# Side-chain changes in a minibinder against a bacterial VRR-NUC domain protein

The target is a bacterial protein containing a VRR-NUC domain, and the sequence studied may represent just one domain of it. The site spans several strands, their neighbouring loops and part of a helix.

Target sequence: MNEKLIEKKLREKIKELGGRAEKFIPTYFVGAPDRIVLMPGGRVYWVETKSTGDKLRSIQQTRKRQLEKLGFKCYKVDSKQALDRFIEEVKKDVD

The binder is a helical miniprotein of 77 residues.

Starting sequence: SRREKRALLEVARSLLAKMTQLIRQGVPDAHFEALASAYERVLRELIRMGIDPRVREVASAYKRIMREYERARRARQ

The predicted pose of the binder on its target:
Amino acid sequence: MNEKLIEKKLREKIKELGGRAEKFIPTYFVGAPDRIVLMPGGRVYWVETKSTGDKLRSIQQTRKRQLEKLGFKCYKVDSKQALDRFIEEVKKDVD
Amino acid sequence: SRREKRALLEVARSLLAKMTQLIRQGVPDAHFEALASAYERVLRELIRMGIDPRVREVASAYKRIMREYERARRARQ
């Protein structure tokens, strides 16, 4: 599954749950996750979408750790299965 | 570190820009407020790392954005 299709499905599934998946591309924060998922109740998830088989570059892993240190949840979504797992976790966090 | 602070300033600026976009798009309050909560975590860390002109600038921008948001909310009531 390519990255654009994963991004489309992510947006659609998050919308079904009452949230919004916004594109996030900061000019000087190379390696930042490319999506921020906004759920009601102040829940925020950082998501990096990748084509199947692509891996996080070392700079992307560094940025993920920086955001996690602040208490943010960060995910790599590189397949339908990874997307489904992420969506299930978002559903569980609603309560 | 100085690199970590610079990176967080860029996150803060990007979140502020996105907040402005969401106000103008008229998104549900819950979506905007989630984004604002993410920004506040970043700002708290920036303050903890040390207040300087860059941190004051993003904090001031946030105050202006929140006033714009509150005005937009009240106009809908």
């Amino acid at each position: 599954m390519n990255e654009k299709l994963i991004e489309k499905k992510l947006r659609e599934k998050i919308k079904e749950l009452g949230g919004r998946a916004e594109k996030f591309i900061p000019t000087y924060f190379v390696g930042a996750p490319d999506r921020i998922v906004l759920m009601p109740g102040g829940r925020v998830y950082w998501v990096e979408t990748k084509s199947t088989g692509d891996k996080l570059r070392s700079i992307q892993q560094t940025r993920k750790r920086q955001l996690e240190k602040l208490g943010f949840k960060c995910y790599k979504v590189d397949s339908k299965q990874a997307l489904d797992r992420f969506i299930e976790e978002v559903k569980k966090d609603v309560d | 570190s100085r690199r970590e602070k610079r990176a967080l300033l860029e996150v803060a600026r990007s979140l502020l820009a996105k907040m402005t976009q969401l106000i103008r798009q008229g998104v549900p309050d819950a979506h905007f407020e989630a984004l604002a909560s993410a920004y506040e975590r970043v700002l708290r860390e920036l303050i903890r790392m040390g207040i300087d002109p860059r941190v004051r600038e993003v904090a001031s921008a946030y105050k202006r954005i929140m006033r714009e948001y509150e005005r937009a909310r009240r106009a809908r009531q």

All structures and outcomes described here are computed, and none has been verified in the laboratory. Each variant is built from and compared with the parent sequence, meaning the best design up to that point.

## 1. Arginine in place of Val27

With arginine in place of Val27, the binder is predicted to bind much more weakly. The valine sits in a binder loop and rests against target Arg20, whereas the variant cannot be placed reliably on the target. Repulsion between two neighbouring positive charges is a plausible cause.

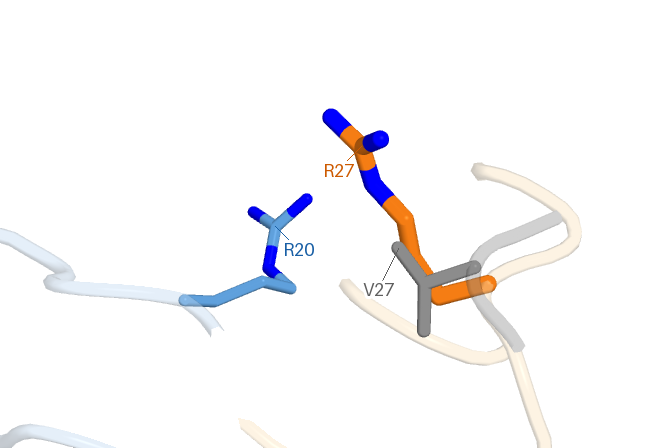
Arginine in place of Val27 near target Arg20, with the old side chain gray, the new one orange and target residues blue. Here and below, any dashes link polar atoms that lie close in one sampled model; the text follows the consensus of the predictions, so the two can differ.

## 2. Tyrosine in place of Lys18

Tyrosine in place of Lys18 is disfavored by the calculation. From the binder's first helix, the lysine forms a salt bridge with target Glu22 and a hydrogen bond to the backbone of target Lys23. Tyrosine lies against target Glu22, Phe24 and Ile36 but makes neither polar interaction, and binder Ala7 and Leu22 lose contacts. The added packing apparently fails to repay these losses.

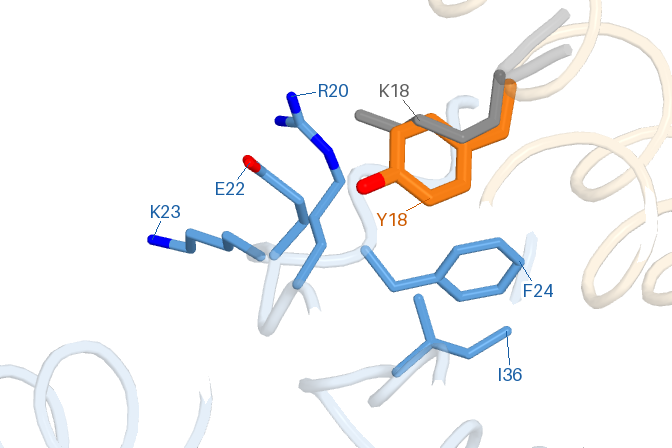
Tyrosine in place of Lys18, with target Glu22, Lys23, Phe24 and Ile36.

## 3. Phenylalanine in place of Leu22

Phenylalanine in place of Leu22 is predicted to boost binding greatly. The leucine, in the first helix, touches only target Glu22, while the ring also reaches target Arg20 and Leu38. In this background, broader coverage of the strands seems to outweigh a lost contact between binder Leu15 and target Trp46. The variant becomes the parent sequence.

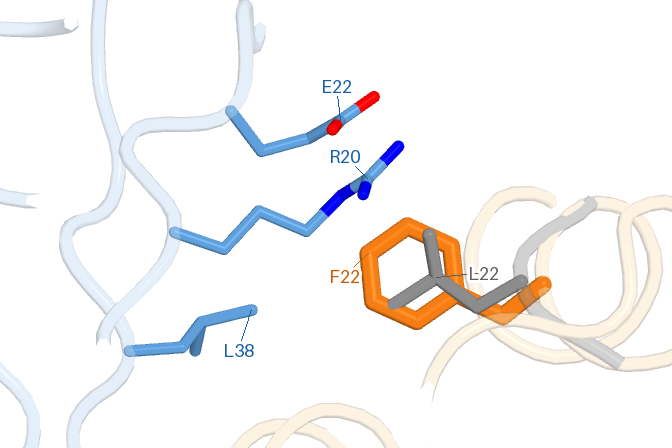
Phenylalanine in place of Leu22, with target Arg20, Glu22 and Leu38.

## 4. Alanine in place of Leu15

Alanine in place of Leu15 is predicted to diminish binding. Either residue meets target Phe24 from the first helix, but the surrounding contacts shift: binder Val11 moves from target Phe29 to Phe24 and Trp46, while binder Glu10 and Val42 lose their partners. The smaller side chain probably leaves a hydrophobic gap that this rearrangement only partly fills.

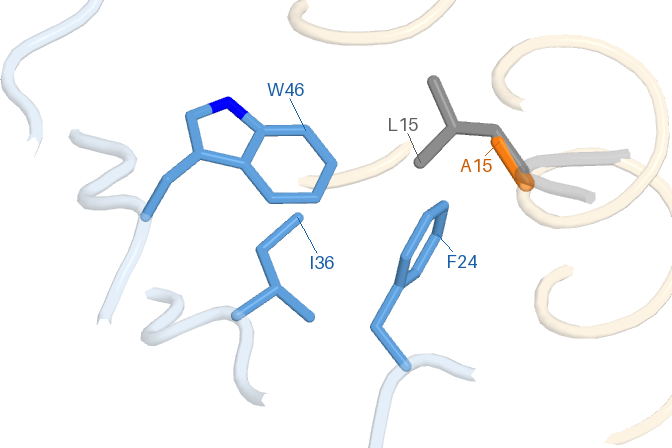
Alanine in place of Leu15, with target Phe24, Ile36 and Trp46.

## 5. Glutamine in place of Arg41

The calculation strongly disfavors glutamine in place of Arg41. This second-helix arginine lies along target Leu70 and Phe72 and hydrogen bonds to the backbone of target Gly71. Glutamine keeps the Phe72 contact, but bonds to the Leu70 backbone and no longer packs against that residue. Arginine's reach and charge may suit the exposed carbonyls at the end of the target helix, although the contacts alone hardly explain so large a penalty.

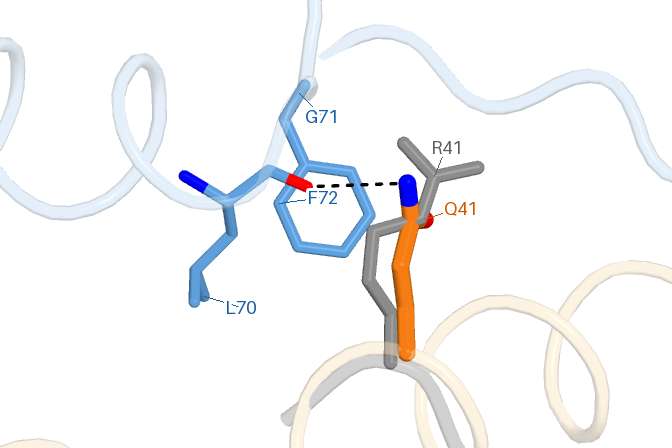
Glutamine in place of Arg41, with target Leu70, Gly71 and Phe72.

## 6. Asparagine in place of His31

A variant with asparagine in place of His31 is predicted to bind more weakly. Early in the second helix, the histidine fits against target Gly19 and Arg20 and hydrogen bonds to the backbone of target Gly18. Asparagine retains only the Arg20 contact, suggesting that its smaller side chain cannot span the distance to this loop.

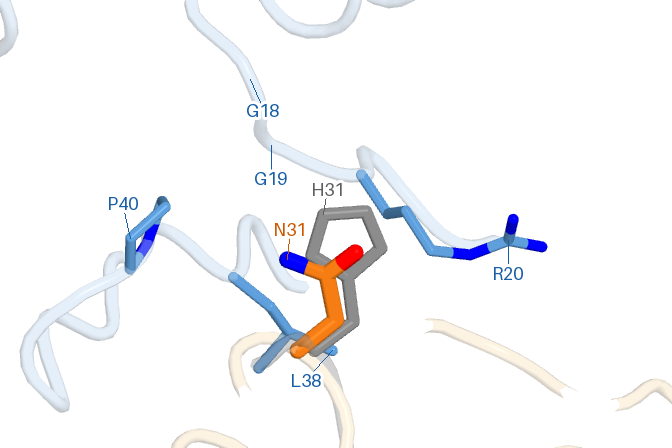
Asparagine in place of His31, with target Gly18, Gly19 and Arg20.

## 7. Histidine in place of Leu35

Histidine in place of Leu35 is predicted to diminish binding sharply. The leucine makes a hydrophobic contact from the second helix to target Leu38, and the variant has no dependable binding geometry. A rigid, polar ring is probably costly to bury against this nonpolar part of the strand.

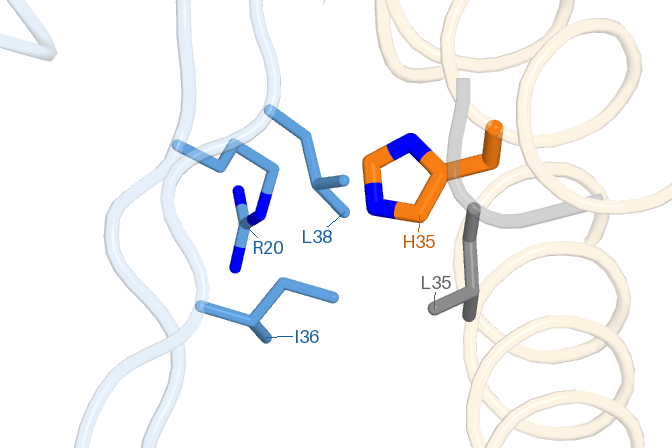
Histidine in place of Leu35, with target Arg20, Ile36 and Leu38.

## 8. Glutamate in place of Gly50

Glutamate in place of Gly50 leaves predicted binding essentially unchanged. Neither residue makes a lasting target contact from this binder loop, which may be why the added charge is tolerated. The parent sequence keeps glycine.

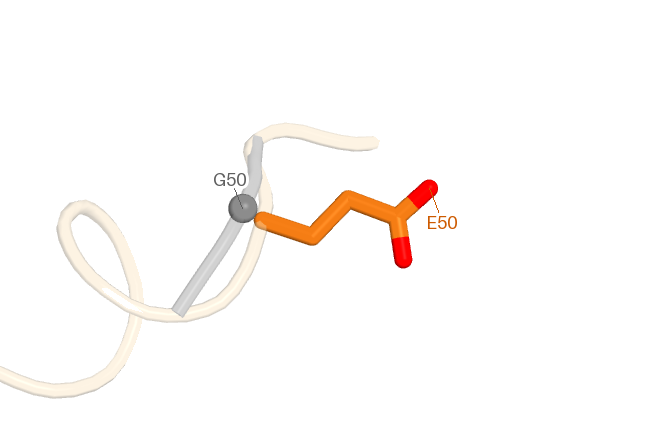
Glutamate in place of Gly50, with no target residue near enough to be drawn.

## 9. Phenylalanine in place of Ala30, aspartate in place of Ser37

Together, phenylalanine in place of Ala30 and aspartate in place of Ser37 are strongly disfavored by the calculation. In the parent's second helix, the alanine sits against target Pro40 and the serine grazes target Gly42 and Val44. The variant's placement is uncertain. Added bulk, a charge beside nonpolar surface, or both could be responsible.

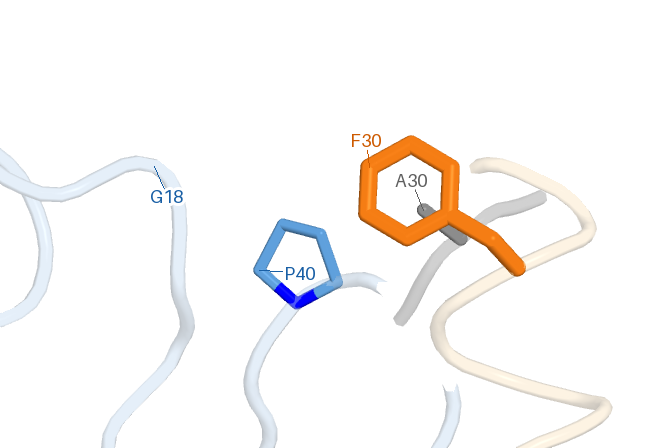
Phenylalanine in place of Ala30, with target Gly18 and Pro40.

## 10. Leucine in place of Val11, arginine in place of Lys63

With leucine in place of Val11 and arginine in place of Lys63, the binder is predicted to bind more tightly. The first-helix valine touches only target Phe29, whereas leucine also reaches target Phe24 and Trp46. Along the same helix, Glu4 gains a salt bridge to target Lys69, Leu8 meets target Leu70, and Leu15 regains target Trp46.

Binder position 63, in the third helix, makes no persistent target contact with either side chain. Fuller packing of the aromatic patch is therefore the likelier explanation, though neither change is tested alone. Both enter the parent sequence.

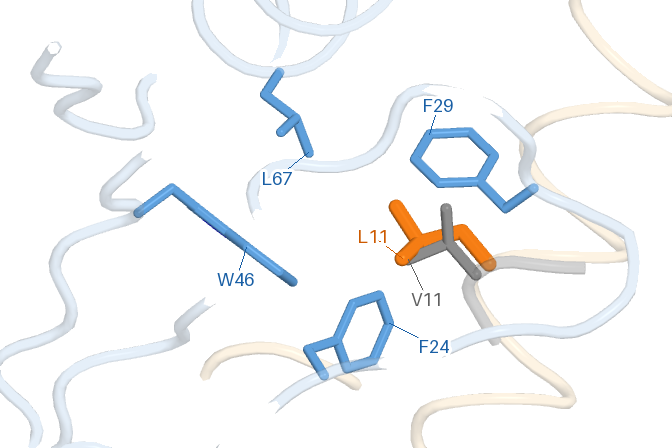
Leucine in place of Val11, with target Phe24, Phe29, Trp46 and Leu67.

## 11. Threonine in place of Ser37

Threonine in place of Ser37 makes no real difference to the calculation. Serine brushes target Gly42 and Val44, and threonine only skims Gly42, so the extra methyl group appears to find little useful surface. Serine is retained.

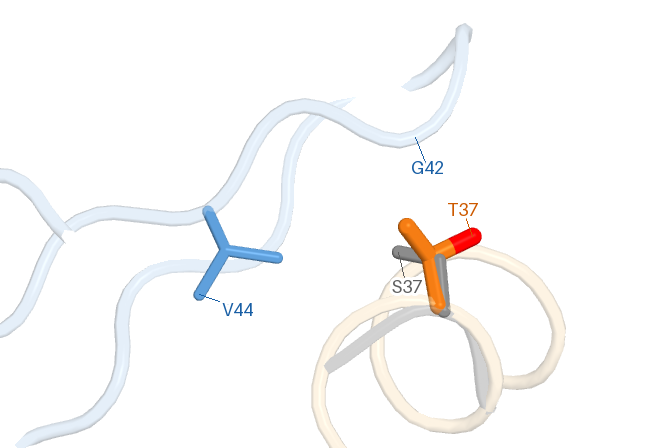
Threonine in place of Ser37, with target Gly42 and Val44.

## 12. Phenylalanine in place of Ala30

On its own, phenylalanine in place of Ala30 is predicted to diminish binding. The ring meets target Pro40, as alanine does, and gains no other partner, so it may simply crowd that loop. The penalty is milder than in variant 9, hinting that aspartate contributed there, although the parent sequences differ.

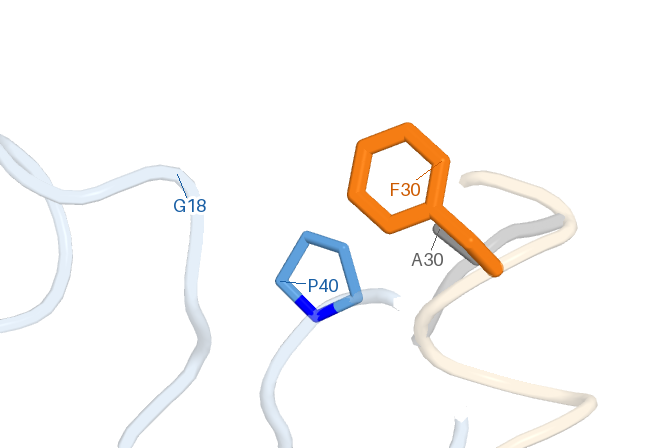
Phenylalanine in place of Ala30, beside target Gly18 and Pro40.

## 13. Tyrosine in place of Lys18, arginine in place of Ala38

A binder carrying tyrosine in place of Lys18 and arginine in place of Ala38 is predicted to bind far more weakly. No trustworthy complex emerges. Tyrosine removes the charge that pairs with target Glu22, while arginine puts a long, charged side chain where the second helix closes on target Val44 and Phe72. Tyrosine alone costs less in an earlier parent, so the arginine probably adds to the harm.

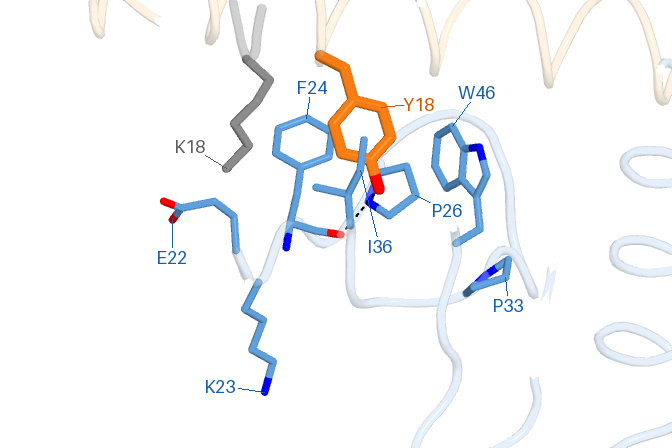
Tyrosine in place of Lys18, with target residues including Glu22, Lys23, Phe24 and Ile36.

## 14. Threonine in place of Val27

With threonine in place of Val27, predicted binding holds steady. Threonine resembles valine in shape and preserves the loop's contact with target Arg20, though binder Val42 parts from target Phe72. Taken with variant 1, this suggests that a compact, uncharged residue suffices here. Valine stays in the parent sequence.

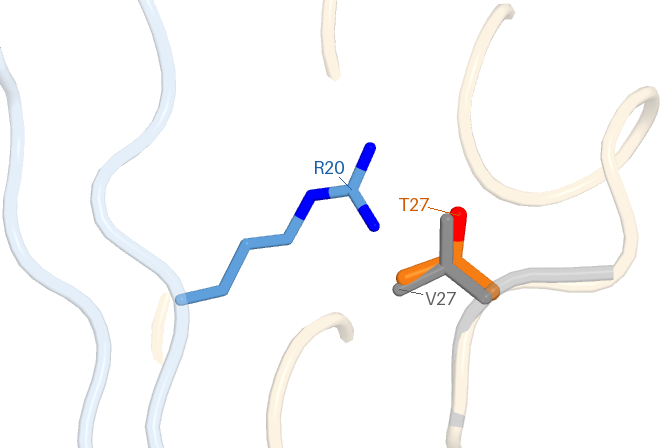
Threonine in place of Val27, with target Arg20.

## 15. Asparagine in place of Glu10, threonine in place of Ser14

The pairing of asparagine in place of Glu10 with threonine in place of Ser14 is neither favored nor disfavored by the calculation. In the first helix, asparagine keeps the contact with target Tyr28 and adds a hydrogen bond to its backbone, while threonine covers target Phe24 and Pro26 as serine does. Binder Leu15 loses target Trp46, so gain and loss may cancel. Neither change is kept.

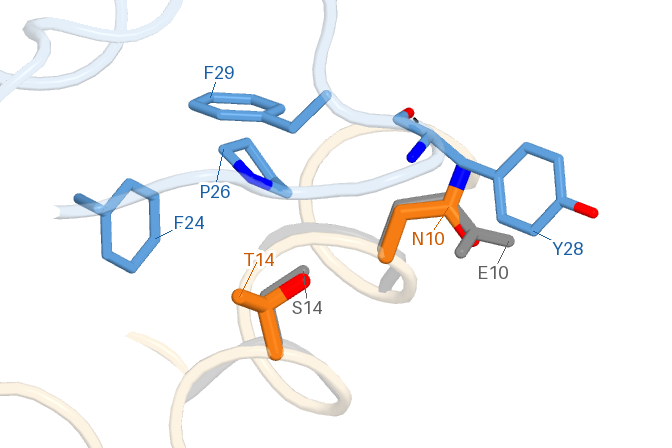
Threonine in place of Ser14 and asparagine in place of Glu10, with target Phe24, Pro26, Tyr28 and Phe29.

## 16. Threonine in place of Glu10, aspartate in place of Leu35

Combining threonine in place of Glu10 with aspartate in place of Leu35 is predicted to diminish binding severely. The parent's residues contact target Tyr28 and Leu38 respectively, but the variant settles into no convincing arrangement. Given variant 7, burying a carboxylate against target Leu38 is the more probable cause, though the two changes are not separated.

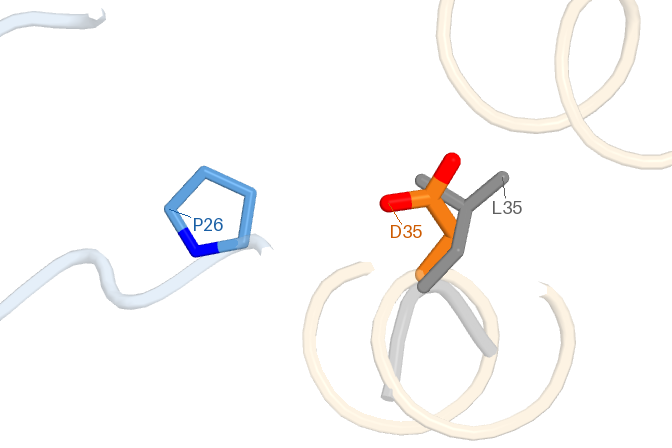
Aspartate in place of Leu35, with target Pro26 drawn and the old binder superimposed on the new pose.

## 17. Leucine in place of Phe22

Restoring leucine in place of Phe22 makes little difference to predicted binding. Leucine keeps target Glu22 but gives up target Arg20 and Leu38, and binder Leu11 loses target Phe24. Meanwhile, binder Gln25 hydrogen bonds to target Arg20 and binder Glu10 reaches target Phe29. These gains may compensate, and the contrast with variant 3 suggests that the ring's value depends on the rest of the interface. Phenylalanine is retained.

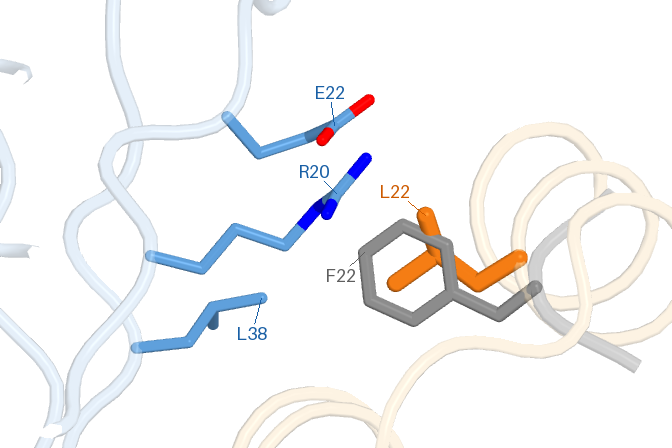
Leucine in place of Phe22, with target Arg20, Glu22 and Leu38.

## The resulting design and the target's preferences

The best design is variant 10, which carries Leu11, Phe22 and Arg63. Its interface is modelled with confidence, and it is predicted to bind far more tightly than the starting design.

Final sequence: SRREKRALLELARSLLAKMTQFIRQGVPDAHFEALASAYERVLRELIRMGIDPRVREVASAYRRIMREYERARRARQ

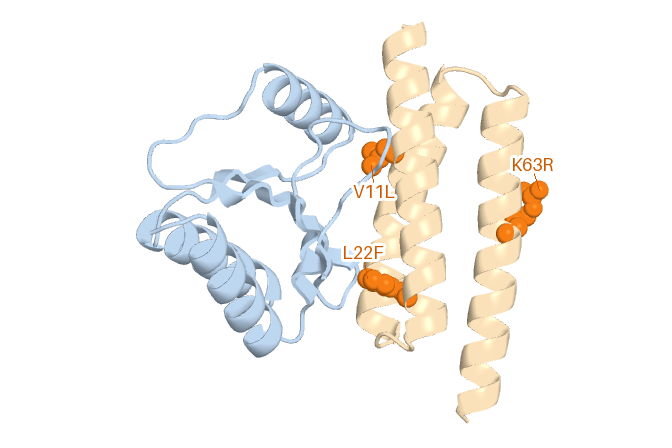
The whole final complex, with the target pale blue, the binder pale orange and side chains that differ from the start as orange spheres.

On the binder's first helix, the predictions favor leucine-sized hydrophobic residues at positions 11 and 15, covering the patch formed by target Phe24, Phe29 and Trp46, and lysine at 18 to pair with target Glu22. Phenylalanine at binder position 22 is strongly favored in the starting background, although leucine does about as well in the final one.

On the second helix, they favor histidine at 31 and arginine at 41, which reach the target's loops, and leucine at 35 against target Leu38. Alanine suits binder position 30 and probably 38. Conservative changes are tolerated at binder positions 27 and 37, and jointly at 10 and 14.

The predictions argue against arginine at binder position 27, a bulky ring at 30, polar or charged residues at 35, tyrosine in place of Lys18, and the shorter side chains tried at 15, 31 and 41.